The surface this nanobody covers on the SHOCT domain-containing protein from Actinoplanes is a group of beta strands and their adjoining loops, with hydrophobic side chains lying among polar and charged ones.

Target sequence: MGLFSGRAAGTDEGRARAERARGKAAQAGVDVRGALAVGHMLDAGASVYLLIFPDRLELVSTGQIGLRTGAGRSTIPLDQVGGVSARDGLLRGILMIDVGGTTVEFTTHRAAAEHLRALIAERLGKPAPSADLLRNLEELHRAGVLSDEEYRAKRAGLL

Starting nanobody: QVQLQESGGGLVQAGGSLRLSCAASGSISSFDYMGWYRQAPGKEREFVAGILSSGGTGYADSVKGRFTISRDNAKNTVYLQMNSLKPEDTAVYYCAVSNVLYGAGGPIFFSLKRYWGQGTQVTVSS

Predicted starting complex, target first:
């Protein structure tokens, strides 16, 4: 983060808000392991969480929606996502995700919406991580060939 | 472009009934999800009832047993029969339509881009 980057300062607030949303989701019983980021919104009184993974999105409701959808958790592979954008509403940001001609509108704080948009956009430009390479890297770390720092750095490069 | 025409609102005494209608038309070839929402002064919009083109329905706890949602797929029209009305049902009622996203774990009709009607006022006097 540098003094010359206003986007980096806004990204810090968006990142902090996503971390608070991750905590809220975990406290609500949502499995957030492996998620790069989490968003939270209210949709007509029900909590909805957006979980961003390297290769997919998950939408999770913990409210009234369980009465109509059963599991309350739905997976959207990133290869089905046509685009992502964000715009400001009155007091919030609206993250818009195009899935096969249908738009997911995820309304949350403006800084969080932009942070989530940027992360999804970044993932859309990347191939899915190789499961074989990730597994091999984990085996090398367990075997002591890689330090914790080396493991983290090499894993980040694969993502 | 989607157009929604809501009707049936008005003033009614507690214990009375009203029937809301909303006809959808426009560029969407299918209105898979249709729903009713309401917003009382000073409160956030809340879900009331929803219905899928397949006939699946859902209701907010506060209206179960008193309100019935139905639809006519040929007319792309959704209805809300509201019985045993209470003063706390006073609100602007909005019709909403969208497609449905079918993912693993079931249909998603929340957090989708929805098209909204202008709203119709329901006032229940004590």
């Amino acid at each position: 983060m540098g003094l010359f980057s206003g986007r980096a300062a806004g990204t810090d607030e968006g990142r902090a808000r996503a971390e608070r949303a991750r905590g809220k989701a975990a406290q609500a019983g949502v499995d957030v392991r492996g998620a790069l980021a989490v968003g939270h919104m209210l949709d007509a009184g029900a909590s909805v969480y957006l979980l961003i993974f390297p290769d997919r999105l998950e939408l999770v409701s913990t409210g009234q929606i369980g009465l109509r959808t059963g599991a309350g958790r739905s997976t959207i592979p990133l290869d089905q996502v046509g685009g992502v954008s964000a715009r400001d509403g009155l007091l919030r940001g609206i993250l818009m995700i195009d899935v096969g001609g249908t738009t997911v509108e995820f309304t949350t704080h403006r800084a969080a919406a932009e942070h989530l948009r940027a992360l999804i956009a970044e993932r859309l430009g990347k191939p899915a991580p190789s499961a074989d390479l990730l597994r091999n890297l984990e085996e090398l770390h367990r075997a002591g060939v890689l330090s914790d720092e080396e493991y983290r750095a090499k894993r980040a490069g694969l993502l | 472009q989607v157009q929604l025409q809501e009707s049936g609102g008005g003033l009614v005494q507690a214990g009375g009934s009203l029937r809301l209608s909303c006809a959808a038309s426009g560029s969407i070839s299918s209105f898979d999800y249709m729903g009713w929402y309401r917003q009382a002064p000073g409160k956030e919009r809340e879900f009331v009832a929803g219905i899928l083109s397949s006939g699946g329905t859902g209701y907010a706890d506060s209206v179960k047993g008193r309100f019935t949602i139905s639809r006519d797929n040929a007319k792309n029209t959704v209805y809300l029969q509201m019985n045993s009305l209470k003063p706390e049902d006073t609100a602007v009622y909005y019709c909403a339509v969208s497609n449905v996203l079918y993912g693993a774990g079931g249909p998603i009709f929340f957090s989708l881009k929805r098209y909204w009607g202008q709203g119709t006022q329901v006032t229940v006097s004590s």

Every structure and outcome here is a computed prediction, with no affinity measurement behind it. Residues are numbered sequentially along each chain, not by an antibody scheme. Each candidate edits the baseline, the best binder so far. Initially, the CDR3 loop makes most of the contacts.

The first candidate changes tyrosine 59 to phenylalanine, glycine 106 to asparagine and lysine 113 to serine, and the modelled interaction gets much weaker. In the baseline, Gly106 hydrogen-bonds through its backbone to target Ser74, Lys113 lies against target Thr103 and Glu105, and Tyr59 has no steady partner. The candidate cannot be placed reliably; the two CDR3 edits are the likelier causes, though neither is isolated.

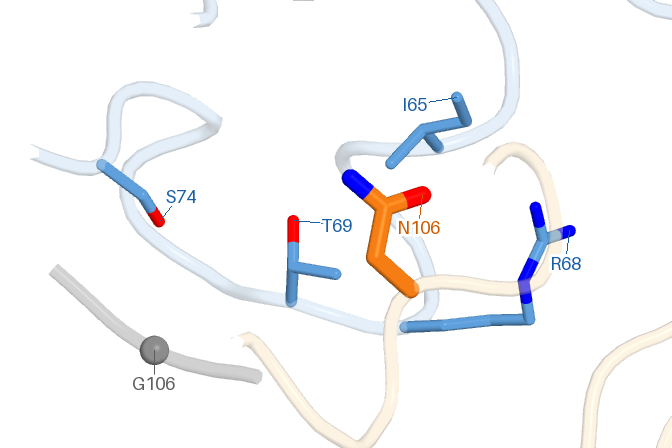
Glycine 106 to asparagine, overlaid on the baseline pose near target Ile65, Arg68, Thr69 and Ser74, with the old residue gray, the new orange and the target blue. These views use one predicted model apiece and draw its polar contacts as dashes; a bond that most other predictions lack is treated as absent in the text.

Changing alanine 104 to lysine, phenylalanine 109 to tryptophan and leucine 112 to valine in CDR3 is predicted to stabilize the complex. Lys104 keeps a backbone hydrogen bond with target Thr75 and adds one to Ser74. The larger ring at 109 trades target Thr69 for the more hydrophobic Leu67, while the shorter Val112 only grazes target Val104. Credit cannot be divided, and all three edits enter the baseline.

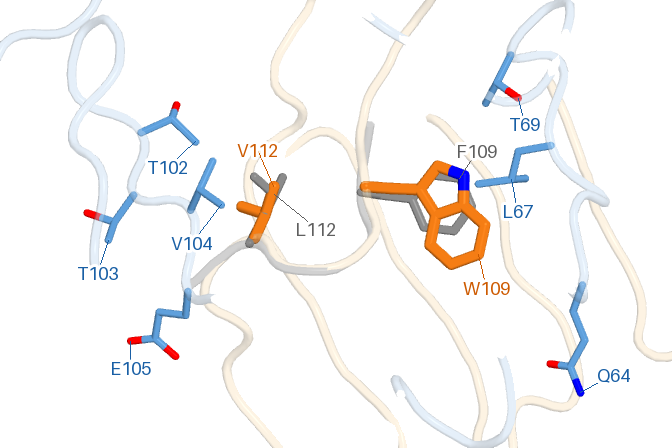
Phenylalanine 109 to tryptophan and leucine 112 to valine, with target Leu67, Thr69 and Val104.

Threonine 57 to phenylalanine, glycine 58 to threonine and leucine 101 to glycine are together expected to reduce affinity sharply. Gly58 in CDR2 pairs backbones with target Gly66, and Leu101 covers target Ile76 and Val99. No dependable pose remains, perhaps because CDR2 becomes crowded or CDR3 loses hydrophobic contact.

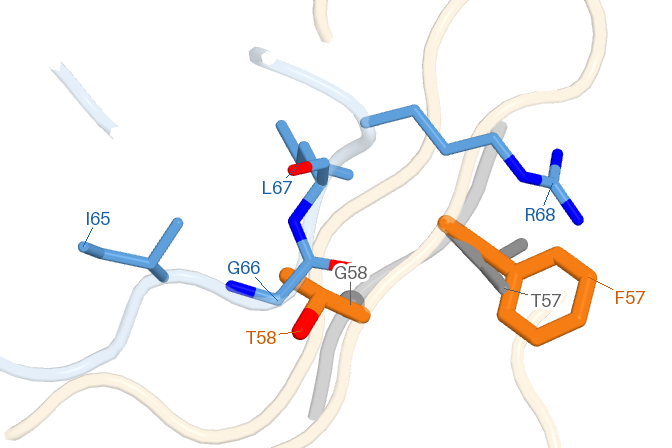
Glycine 58 to threonine and threonine 57 to phenylalanine, overlaid on the baseline pose beside target Ile65 through Arg68.

Serine 111 to asparagine, alone, is predicted to destabilize the complex severely. Ser111 hydrogen-bonds through its backbone to target Asp43 and Glu105, whereas the edited binder has no clear placement. Such a close backbone approach may leave little room for a larger side chain.

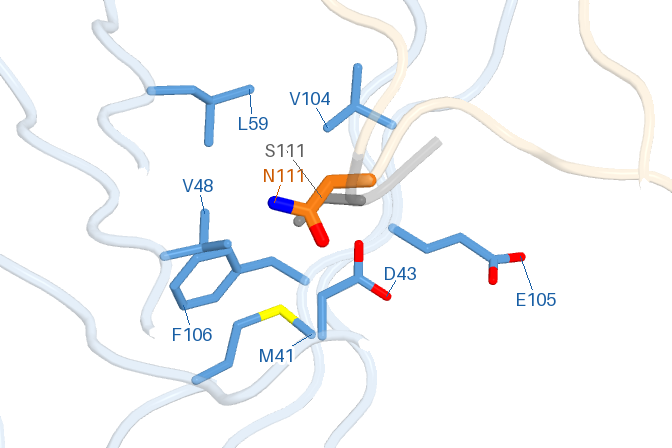
Serine 111 to asparagine among target Met41, Asp43, Val104 and Glu105.

With glycine 56 to aspartate, threonine 57 to isoleucine and tyrosine 59 to asparagine, the modelled interaction is essentially unchanged. Asp56 gains a salt bridge to target Arg68, Ile57 skims target Gly66 and Leu67 as threonine does, and Asn59 has no stable contact. The new charge pair may only repay the cost of shedding water. These CDR2 edits are not kept.

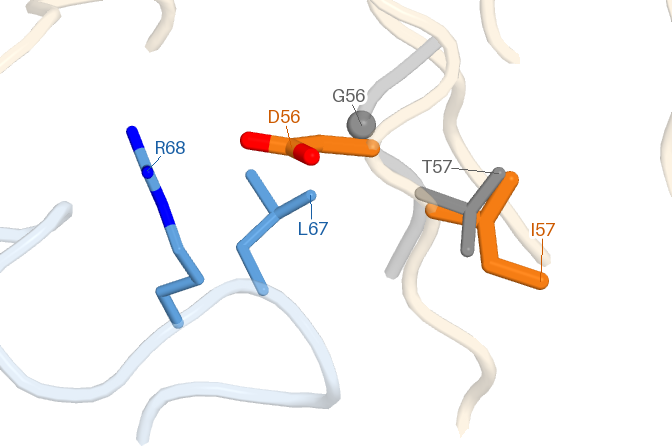
Threonine 57 to isoleucine and glycine 56 to aspartate beside target Leu67 and Arg68.

Isoleucine 108 to phenylalanine is expected to enhance affinity greatly. The isoleucine rests on target Leu59, Ser74 and Ile76; the ring leaves Ile76 but adds Val60, Ser61, Gly72 and Arg73. A broad, flat side chain appears to suit these strands. The binder also shifts, bringing Trp109 onto target Gly70 and Phe110 onto target Ala46, while Lys104 loses its hydrogen bonds and Leu52 leaves target Leu67. Phe108 joins the baseline.

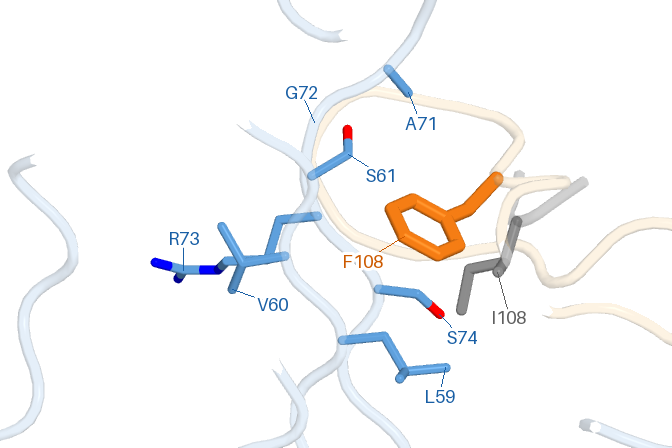
Isoleucine 108 to phenylalanine against target Leu59 through Ser61 and Ala71 through Ser74.

The next candidate combines glycine 58 to aspartate, phenylalanine 110 to glycine and serine 111 to tyrosine, and its modelled interaction is far weaker. It removes the ring covering target Ala46, Val48 and Ser61 and adds bulk where asparagine already fares poorly. Either could explain the lack of a credible pose.

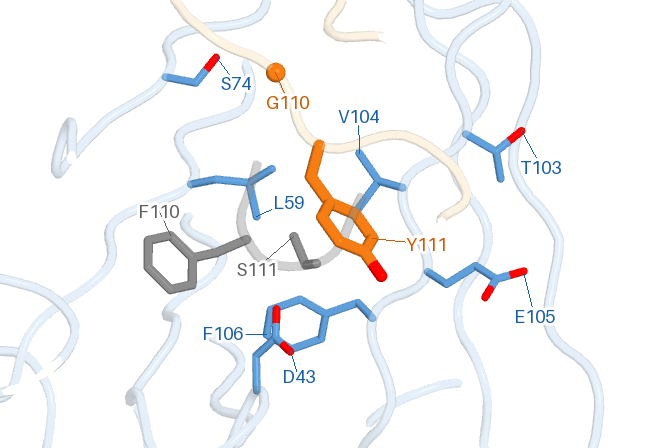
Serine 111 to tyrosine and phenylalanine 110 to glycine, overlaid on the baseline pose near target Asp43, Leu59 and Glu105.

Editing glycine 58 to aspartate, tyrosine 102 to valine and phenylalanine 108 to tyrosine is predicted to destabilize the complex markedly. Gly58 and Tyr102 only brush the target, while Phe108 is closely surrounded. An added hydroxyl may fit badly there, but the placement is uncertain and the other edits could contribute.

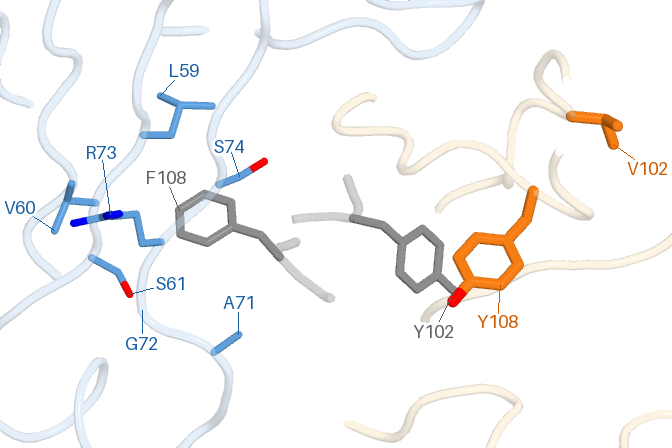
Phenylalanine 108 to tyrosine and tyrosine 102 to valine, overlaid on the baseline pose near target Leu59, Ser61 and Ser74.

Serine 53 to threonine, serine 54 to asparagine and lysine 104 to aspartate make the modelled interaction stronger. Neither CDR2 position has a steady contact before or after. Lys104 sits near the like-charged target Arg73, whereas Asp104 forms a salt bridge and a backbone hydrogen bond with it, making charge reversal the plausible, though not isolated, cause. Among other adjustments, binder Tyr102 gains a backbone hydrogen bond to target Ser74, and framework Phe47 replaces Tyr37 in packing against target Ala44. All three edits carry forward.

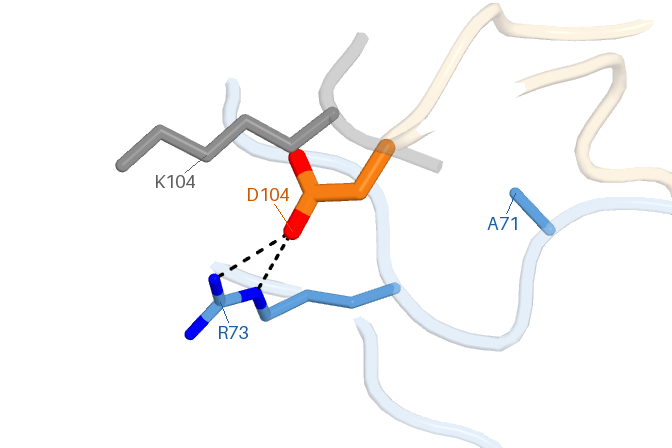
Lysine 104 to aspartate with target Ala71 and Arg73.

For phenylalanine 108 to methionine, a large drop in affinity is expected. Methionine retains only target Leu59 and Ser74 from the ring's footprint, and the backbone bonds from binder Tyr102 and Asp104 disappear. Hydrophobicity alone seems insufficient; the ring may also position the neighbouring loop.

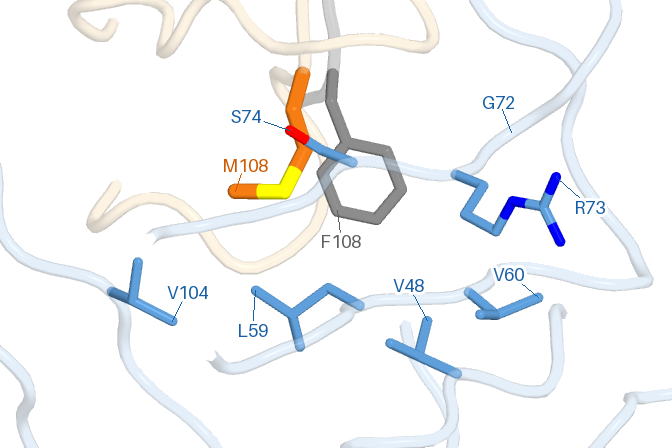
Phenylalanine 108 to methionine with target Leu59, Val60, Arg73 and Ser74.

Replacing serine 111 with arginine leaves the modelled interaction much weaker. No reliable pose emerges to preserve the bonds to target Asp43 and Glu105. A positive charge might seem suited to these acidic neighbours, but the result again suggests limited space.

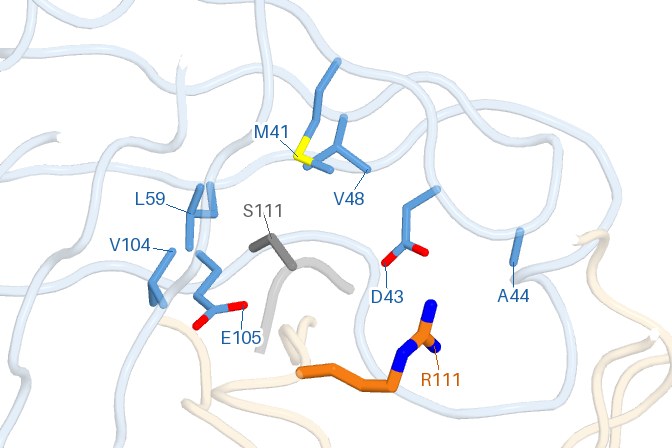
Serine 111 to arginine, overlaid on the baseline pose near target Met41, Asp43 and Glu105.

Leucine 101 to glutamine, phenylalanine 108 to valine and tryptophan 109 to threonine are predicted to destabilize the complex heavily. They put a polar group where leucine meets target Val99 and Thr102, and remove the rings lying on target Leu59 and Ala44. Lost hydrophobic packing is a reasonable inference, although the new contacts are unresolved.

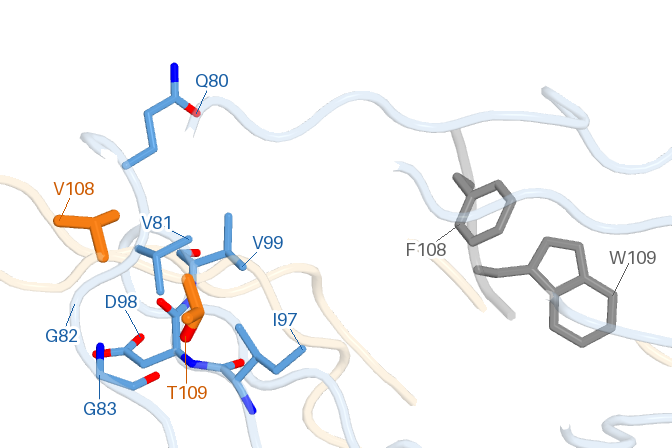
Phenylalanine 108 to valine and tryptophan 109 to threonine, overlaid on the baseline pose, with target Gln80 through Gly83 and Ile97 through Val99.

Serine 111 to aspartate is expected to reduce affinity steeply. The binder finds no convincing position. Repulsion from the serine's partners, target Asp43 and Glu105, may contribute, but neutral and positive replacements also suffer, so size is the more consistent explanation.

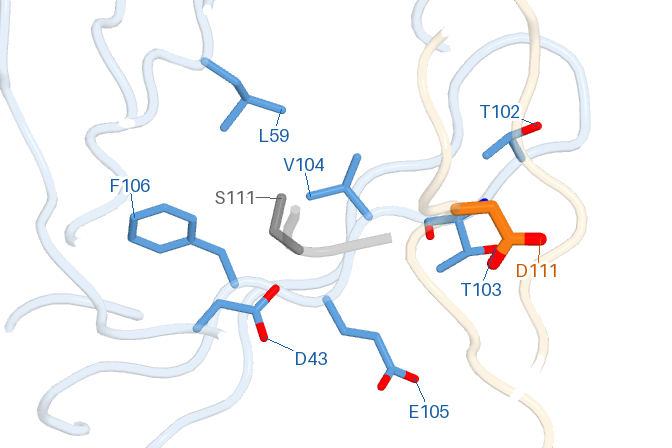
Serine 111 to aspartate, overlaid on the baseline pose near target Asp43, Val104 and Glu105.

After glycine 56 to alanine, aspartate 104 to phenylalanine and phenylalanine 110 to leucine, the modelled interaction gets far weaker. The edits remove the charge paired with target Arg73 and shrink a side chain spanning target Asp43, Ala46, Val48, Ser61, Ile65 and Gly66. Both losses may matter, but the pose is too uncertain to say.

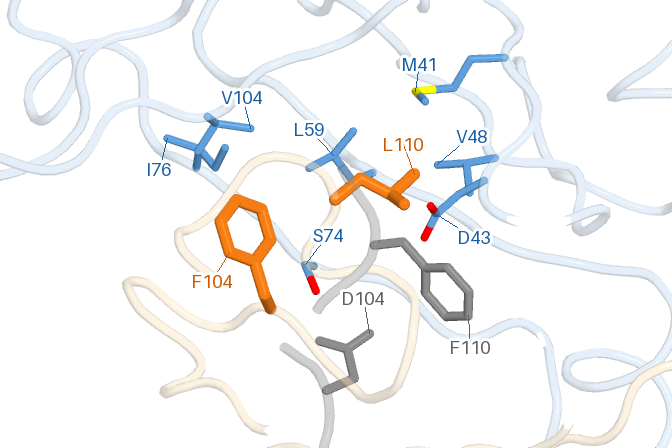
Phenylalanine 110 to leucine and aspartate 104 to phenylalanine, with target Asp43, Val48, Leu59 and Ser74.

A candidate with phenylalanine 108 to methionine, phenylalanine 110 to valine and valine 112 to leucine is predicted to destabilize the complex greatly. Met108 holds only target Leu59, and Val110 loses target Ala46, Ser61 and Gly66. Leu112 gains packing on target Thr102 and Val104, while binder Leu101 slips off target Val99 and Thr102. The gain apparently cannot offset these losses.

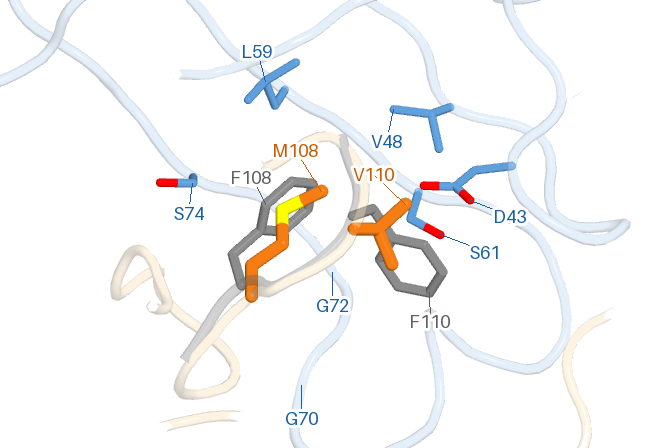
Phenylalanine 108 to methionine and phenylalanine 110 to valine, with target Asp43, Val48, Leu59 and Ser61.

Glycine 56 to alanine, valine 100 to proline and phenylalanine 108 to tryptophan give a much weaker modelled interaction. Trp108 keeps most of the phenylalanine's contacts and reaches target Val48, yet binder Tyr102 and Asp104 lose their backbone bonds to the target. The bigger ring may displace CDR3, or proline may distort it despite hardly meeting the target.

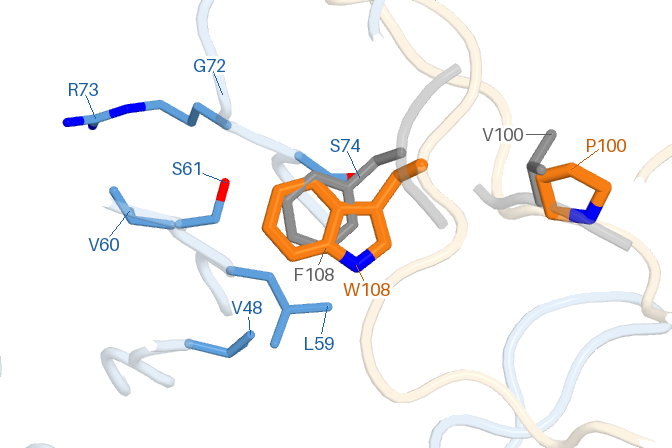
Phenylalanine 108 to tryptophan and valine 100 to proline, with target Val48, Leu59, Arg73 and Ser74.

Phenylalanine 108 to glutamine is expected to reduce affinity by a wide margin. Gln108 hydrogen-bonds to target Ser74 but gives up the rest of the ring's footprint, and binder Tyr102 and Asp104 again lose their backbone bonds. A polar contact seems a poor exchange for broad packing.

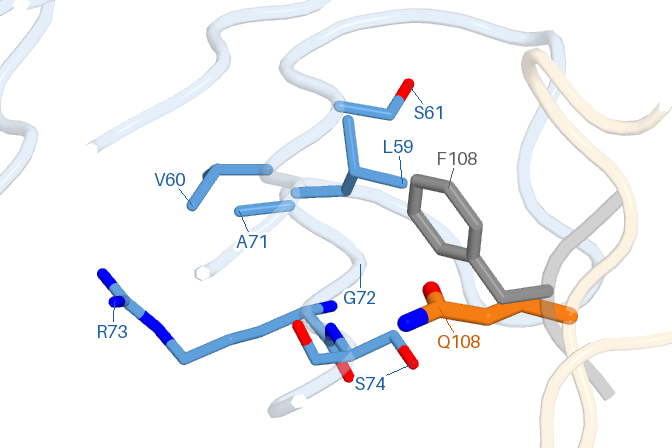
Phenylalanine 108 to glutamine with target Leu59, Ser61, Arg73 and Ser74.

The best design overall carries Thr53, Asn54, Asp104, Phe108, Trp109 and Val112. Its interface is confidently modelled, and its predicted interaction is far stronger than that of the starting nanobody.

Final sequence: QVQLQESGGGLVQAGGSLRLSCAASGSISSFDYMGWYRQAPGKEREFVAGILTNGGTGYADSVKGRFTISRDNAKNTVYLQMNSLKPEDTAVYYCAVSNVLYGDGGPFWFSVKRYWGQGTQVTVSS

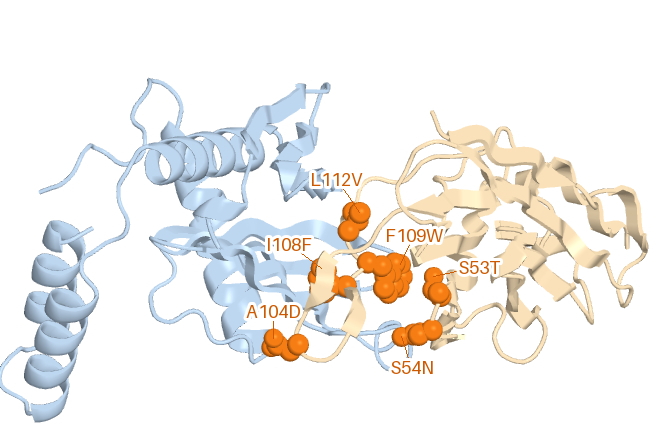
The final complex, with the target pale blue, the binder pale orange and side chains that differ from the start as orange spheres.

The predictions favor a binder that works through CDR3. Position 108 has the clearest preference: phenylalanine, lying across target Leu59 through Ser61 and Ala71 through Ser74. Position 111 does best as a small serine, its backbone bonded to target Asp43 and Glu105. With less certainty, since the evidence comes from combined edits, they favor phenylalanine at 110 over target Val48, aspartate at 104 facing target Arg73, leucine at 101 against target Val99, and lysine at 113 along target Thr103. Salt bridges from binder Arg114 and Glu44 to target Asp43 and Arg92, respectively, are modelled but untested by edits. The changes to avoid are enlarging 111, whatever the charge, putting an aliphatic or polar side chain at 108, and, probably, shrinking 110 or adding to the ring at 108.